The target was the ethanolamine utilization protein EutQ from Hyphomicrobiales.

Target sequence: MQLSRLADRAVHADEIKKMTPSGIRKFEAGKVAFSPYGDGPGAASISRLVGPGDSTTMGAYLARFDGRSVAWTVRYDELIAGISGKFRLKSDGEVHELGPGDVLWIPEGTELEYQGDDAMVFISIAPVDWRARQAANLETGGEPA

Starting minibinder, 83 residues: NKKMDRLLDELEKLIAEEKAGVGPGASPDDRIDGLEAYRDALIRILNNPKIPLTAKQRRRILRLIARANRALVEVKAAYAASQ

Predicted structure:
């Protein structure tokens, strides 16, 4: 990995706040910034922990769901681990409940609704750069490289 | 060609989704990443001499780039205010 060569360039004084020198980052659920997620009744919120500026492979989030249903079709592979409360994933007429410590694997292309009752979950996705890949595929008429 | 119009239709839909903050988005960071990616794709199409564009298509691309840039300002401002 060529992080040390990029780190010499990237660890300017102006940029120190964005990344720690060690590379290891702790995220405390009580301190990360959550933003509203979805719309409609109830509440849901999400906080991105790791994005395409941090990792070349995976993305990661914390998310909360309390009475809101958020519809989505995943454009990546996804793992969801329950942290607290009761999370539900509705897909293809089935409801998958996830309590603390349980894990769901969700393959790319799954149509779903994220739901929950006072739920917090950890979410990991791959590839992290799926939006950029999507845009590039449109430019080439949908032919993969 | 007509394939370009379909591509522009798709990019327009994607920009609108990220601007609205519902559906395929997630965090404000993801919405920003998406808007930048779609705008950059439009810029690459505009600047590619191998891609024939009608005057109408060229104007549409410029308008979509401007729309994406305005959406980026709005999302970044809303995100900053929520911190």
């Amino acid at each position: 990995m060529q992080l040390s060569r990029l780190a010499d360039r990237a660890v300017h004084a102006d940029e120190i706040k964005k990344m720690t020198p060690s590379g290891i980052r702790k995220f405390e659920a009580g301190k990360v910034a959550f933003s509203p997620y979805g719309d409609g009744p109830g509440a849901a919120s999400i906080s991105r922990l790791v994005g395409p500026g941090d990792s070349t492979t995976m993305g990661a989030y914390l998310a909360r769901f309390d009475g809101r249903s958020v519809a989505w079709t995943v454009r990546y592979d996804e793992l969801i681990a329950g942290i607290s409360g009761k999370f539900r994933l509705k897909s293809d007429g089935e409801v998958h409940e996830l309590g603390p410590g349980d894990v769901l694997w969700i393959p790319e292309g799954t149509e779903l609704e994220y739901q929950g009752d006072d739920a917090m979950v950890f979410i990991s996705i791959a590839p992290v750069d799926w939006r950029a890949r999507q845009a590039a595929n449109l430019e080439t008429g949908g032919e993969p490289a | 060609n007509k394939k370009m119009d379909r591509l522009l239709d798709e990019l327009e839909k994607l920009i609108a989704e990220e601007k609205a903050g519902v559906g395929p988005g997630a965090s404000p960071d993801d919405r920003i990443d998406g808007l930048e990616a779609y705008r950059d794709a439009l810029i690459r199409i505009l600047n590619n001499p191998k891609i024939p564009l009608t005057a109408k298509q060229r104007r549409r691309i410029l308008r979509l780039i401007a729309r994406a840039n305005r959406a980026l300002v709005e999302v970044k401002a809303a995100y900053a205010a929520s911190q």

All structures and binding effects described here were predicted by computation, and none was measured.

The first candidate carried E18F, in the binder's first helix, and under this replacement the predicted affinity moved downward. E18 had formed a salt bridge with target R131, whereas the phenylalanine only grazed that arginine. A charge pair had apparently been given up for a ring that found little to rest on. The starting design remained the parent sequence.

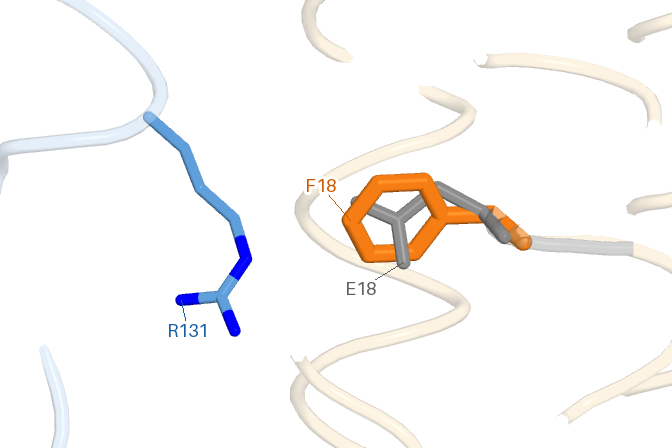
E18F beside target R131, with the old side chain in gray, the new one in orange and the target in blue. The close-ups each come from a single predicted structure, whose polar contacts are dashed; the text goes by what most predictions agree on, which may be fewer bonds.

In silico, A37I in the second helix raised the expected affinity for the target. The alanine had scarcely reached target A132 and A135, while the isoleucine packed against target R131 and A132. The larger nonpolar side chain probably filled space along the target helix, outweighing the loss of contact between binder I45 and target E139. A37I was carried forward.

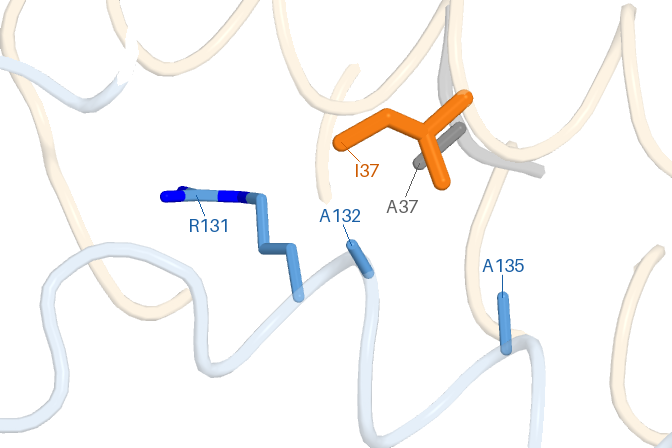
A37I with target R131, A132 and A135.

P28Y, at the start of the second helix, was predicted to make a tighter binder than the parent sequence. Proline and tyrosine both lay against target S35, so the contacts did not explain the gain, although the larger ring may have covered more of that loop. P28Y joined A37I in the parent sequence.

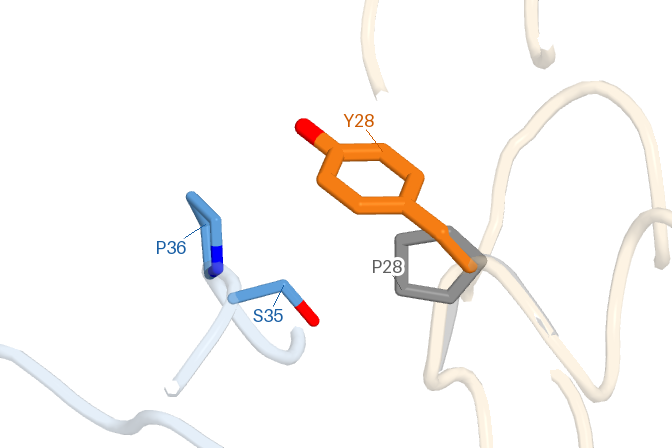
P28Y with target S35 and P36.

Under D30F, also in the second helix, the computed affinity fell steeply. D30 had made salt bridges with target R48 and R131, and had both hydrogen-bonded to and packed against target Y61. With phenylalanine there, the binder could not be placed on the target with any confidence. A bulky, uncharged ring presumably could not stand in for a small carboxylate between arginines, and D30 was kept.

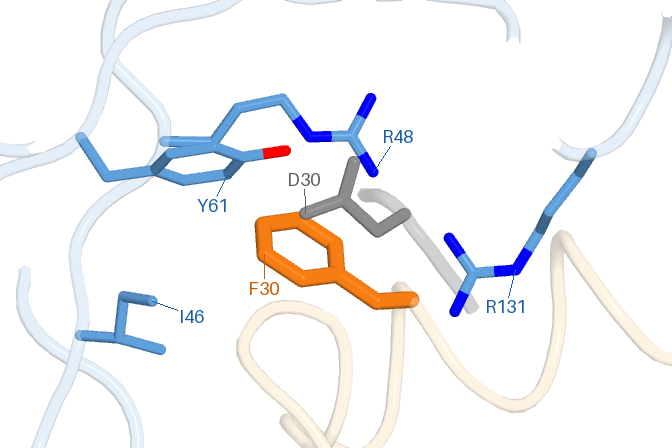
D30F with target I46, R48, Y61 and R131.

In silico, G25S in the loop between the first two helices left the expected affinity about the same. The glycine had made only glancing contact with target Y61, Y76 and R131. The serine rested on Y61 and formed a backbone hydrogen bond to R131, but these additions brought no clear benefit, and the replacement was not adopted.

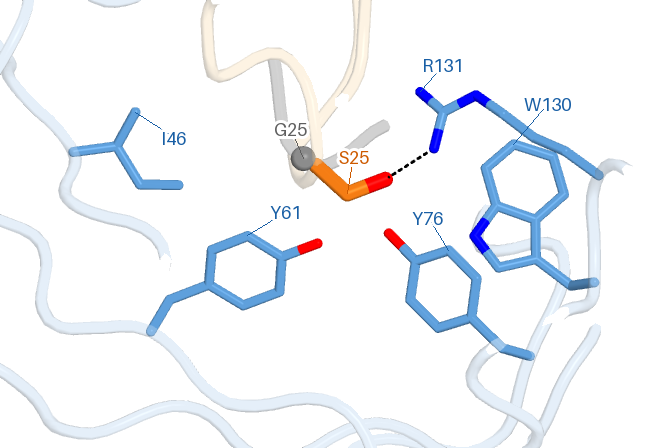
G25S with target Y61, Y76, W130 and R131.

Y38W, in the second helix, gave a candidate modelled as neither tighter nor looser than the parent sequence. The tyrosine had hydrogen-bonded to target Q134 and packed against target A135. The tryptophan lost that hydrogen bond but lay across target R131, Q134 and A135, while binder D30 lost its salt bridge to R131. Broader aromatic packing may have offset the polar losses. The parent sequence kept Y38.

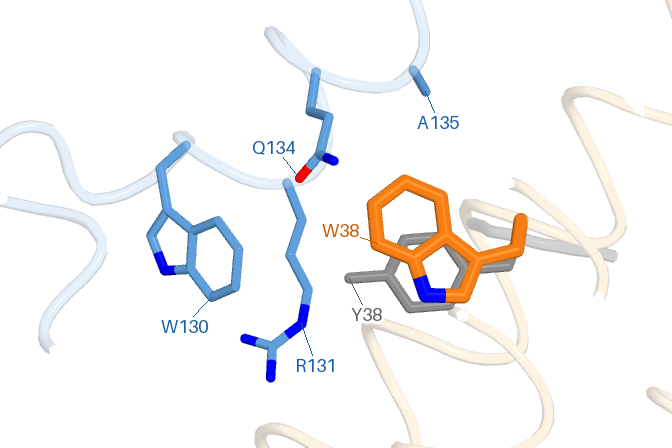
Y38W with target R131, Q134 and A135.

Under D29L, near the start of the second helix, the predicted affinity hardly moved. The aspartate had leaned on target R48 without forming a salt bridge, and the leucine only brushed it. Binder L11 also lost contact with target L138. The charge at position 29 seemed to contribute little, and the parent sequence stayed as it was.

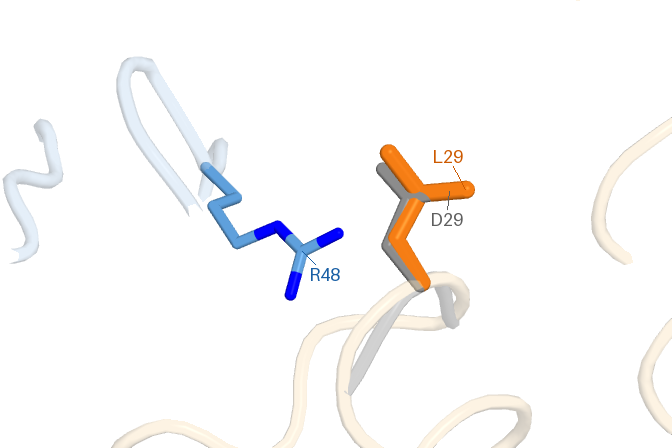
D29L with target R48.

In silico, the loop replacement S27W lowered the expected affinity sharply. The serine had sat at the edge of contact with target S35, I46, R48 and Y61. The tryptophan pressed against target F34, S35 and R48, but the salt bridge from binder D30 to target R131 disappeared. Y38W had lost that same bridge at no evident cost, so crowding by the indole near R48 may also have contributed. S27 was retained.

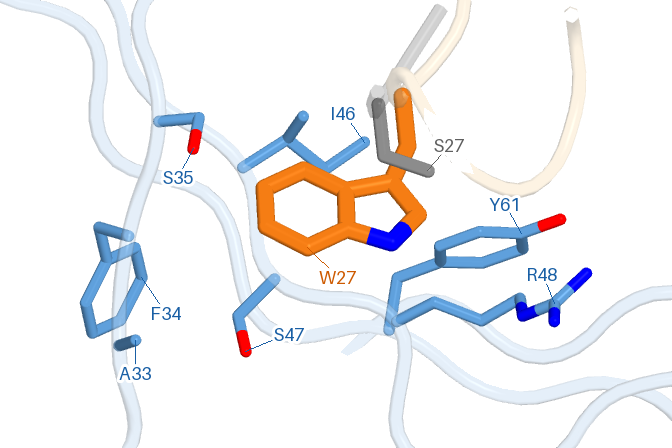
S27W with target F34, S35, I46, R48 and Y61.

D29E was computed to leave the binder about as tight as the parent sequence. The longer acid made only marginal contact with target R48, against which the aspartate had packed, and binder Y28 picked up contact with target P36. Since neither leucine nor glutamate had made much difference, position 29 looked tolerant. This candidate was not carried forward.

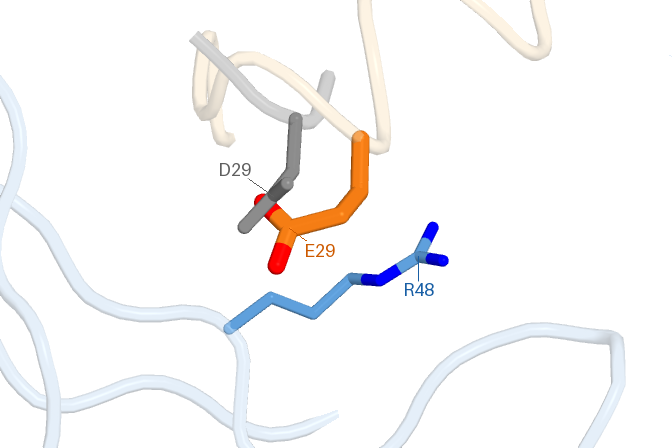
D29E with target R48.

Under Y38E, the modelled affinity dropped a long way. The tyrosine's hydrogen bond to target Q134 and its packing against target A135 were gone, the glutamate found no lasting partner, and the binder shifted on the target. Taken with the tolerance for tryptophan, this suggested that the target helix needed a broad aromatic surface here, which a flexible acid could not supply. The candidate was set aside.

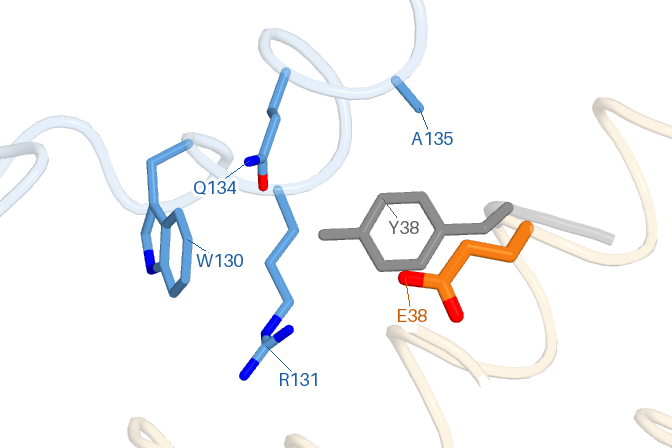
Y38E with target W130, R131, Q134 and A135.

In silico, G25P raised the expected affinity for the target. Where the loop glycine had made little contact, the proline nestled against target Y61, W72 and Y76 and formed a backbone hydrogen bond to target R131. The surrounding loop engaged too: binder G21 made a backbone-to-backbone hydrogen bond with target G38, binder V22 packed against target D39, and the backbone of binder A26 hydrogen-bonded to target S35. Binder E17 lost its salt bridge with target R75, and binder D29 its packing against target R48.

Serine had made the same kind of bond to R131 without benefit, so the gain more plausibly came from the proline ring fitting among aromatic side chains and stiffening the loop. G25P entered the parent sequence alongside A37I and P28Y.

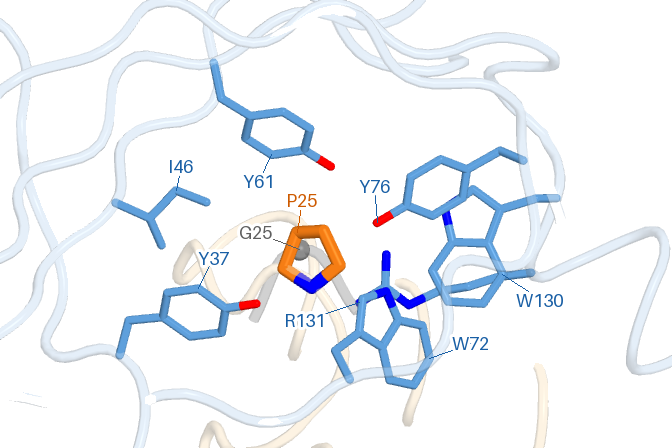
G25P with target Y61, W72, Y76 and R131.

D30V was predicted to make a much looser binder than this new parent sequence. The valine packed against target R48 but lacked the aspartate's salt bridges to R48 and R131 and its hydrogen bond to target Y61. Binder G21 and V22 also came away from target G38 and D39. New salt bridges from binder E17 to target R75 and from binder D29 to R48 did not compensate, nor did packing of binder Y38 against R131. With both a large and a small nonpolar residue faring badly, the carboxylate itself seemed to matter. D30 stayed.

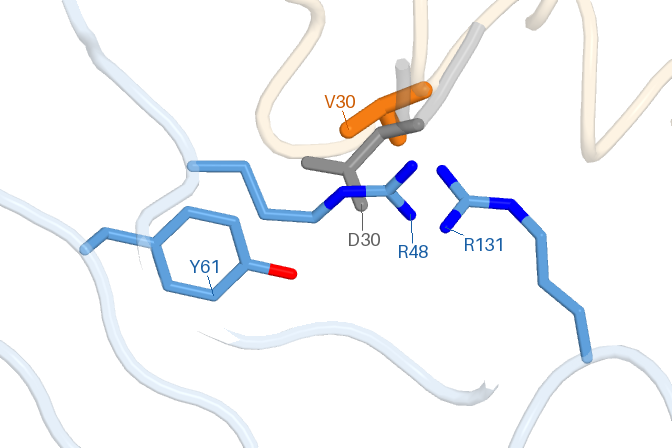
D30V with target R48, Y61 and R131.

Y38E was tried again, now in the parent sequence containing P25, and the computed affinity moved far downward. As before, the glutamate held no stable contact where the tyrosine had engaged target Q134 and A135. Binder G21 and V22 also lost their hold on target G38 and D39. The proline evidently did not make the aromatic ring dispensable, and the parent sequence was unchanged.

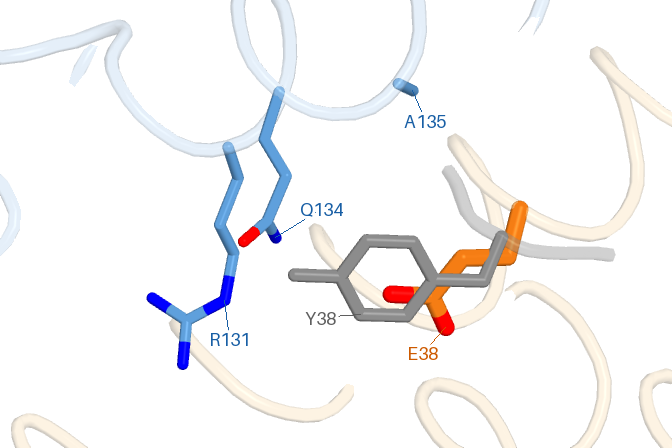
Y38E with target R131, Q134 and A135.

In silico, G34A in the second helix greatly lowered the expected affinity. The glycine had only skimmed target R131; the alanine packed against it, and the binder moved on the target. Binder Y28, D29 and I45 gained contacts with target P36, R48 and E139, respectively, but binder L14 left target Q134, and binder G21 and V22 left target G38. The helix probably approached R131 too closely to accommodate even a methyl group. G34 was kept.

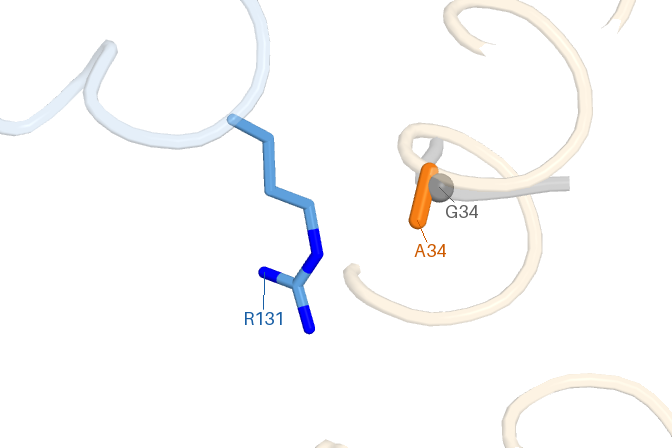
G34A with target R131.

Y38Q gave a candidate modelled as far looser than the parent sequence. Although glutamine can form hydrogen bonds, it kept neither the tyrosine's bond to target Q134 nor any other persistent contact, and binder S27 lost its packing against target R48. Because the neutral amide fared poorly just as the acid had, loss of the ring was a likelier cause than negative charge. Y38 remained in place.

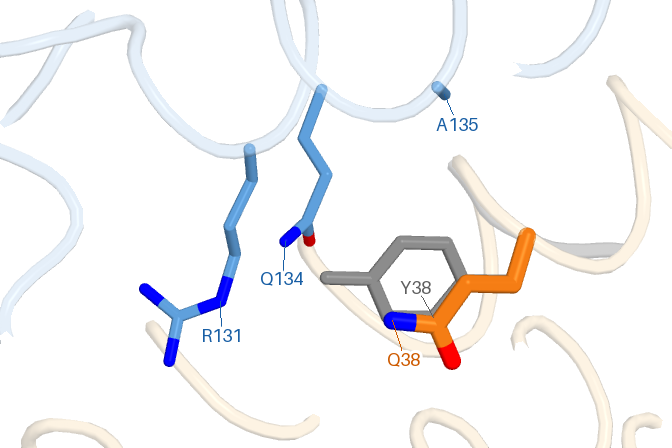
Y38Q with target R131, Q134 and A135.

Under E10D, in the first helix, the predicted affinity moved downward. Both acids packed against target L138, and binder Y28 gained contact with target P36, so the contacts did not account for the decline. Aspartate's shorter reach and weaker tendency to form a helix were possible causes. The replacement was not kept.

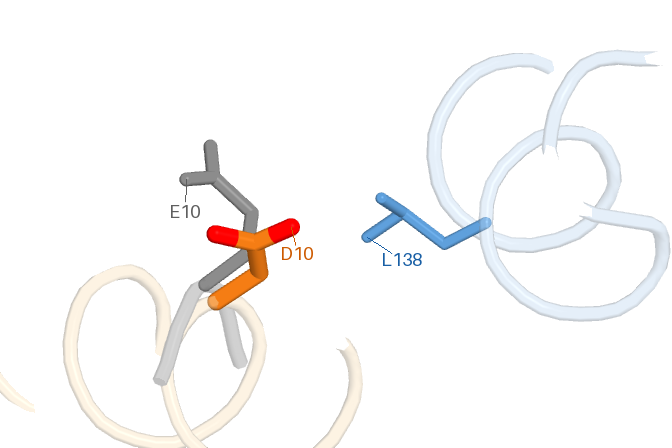
E10D with target L138.

The best design overall combined G25P, P28Y and A37I. Its predicted binding ranked far above that of the starting design, and its interface was modelled with confidence.

Final sequence: NKKMDRLLDELEKLIAEEKAGVGPPASYDDRIDGLEIYRDALIRILNNPKIPLTAKQRRRILRLIARANRALVEVKAAYAASQ

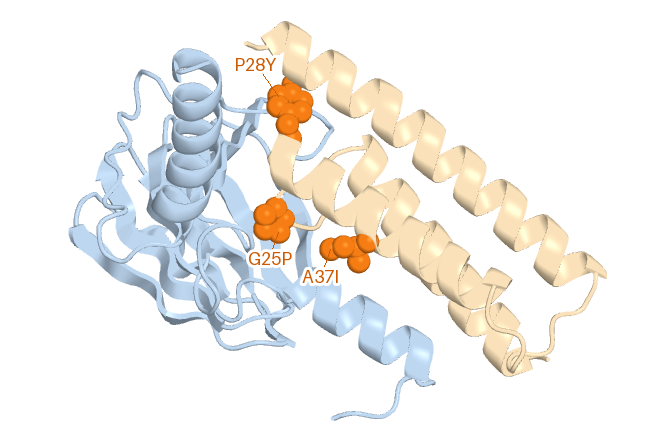
The whole final complex, with the target in pale blue, the binder in pale orange and the side chains from G25P, P28Y and A37I as orange spheres.

The predictions favored a binder that met the target's R48 and R131 with acidic side chains. Binder D30 was central, pairing with both arginines and hydrogen-bonding to target Y61, and binder E18 added a salt bridge to R131. In the binder's loop, they favored proline at position 25 against target Y61, W72 and Y76, with the neighboring backbone bonded to the target loop from S35 to G38. Along the binder's second helix, they preferred tyrosine to proline at 28, isoleucine to alanine at 37, glycine at 34, and an aromatic ring at 38, where tyrosine and tryptophan served about equally.

Other contacts were present but untested by replacement. Binder D33 and R44 formed salt bridges with target R48 and E139, respectively, binder P24 lay against target W72 and W130, and binder L7, L11, L14 and A41 lined the target helix around Q134, L138 and E139. Binder position 29 accepted either leucine or glutamate with little predicted effect. The binder changes that the predictions argued against were nonpolar residues in place of the acids at 18 and 30, a shorter acid at 10, a bulky ring at 27, even a methyl group at 34, and a flexible polar side chain in place of the aromatic at 38.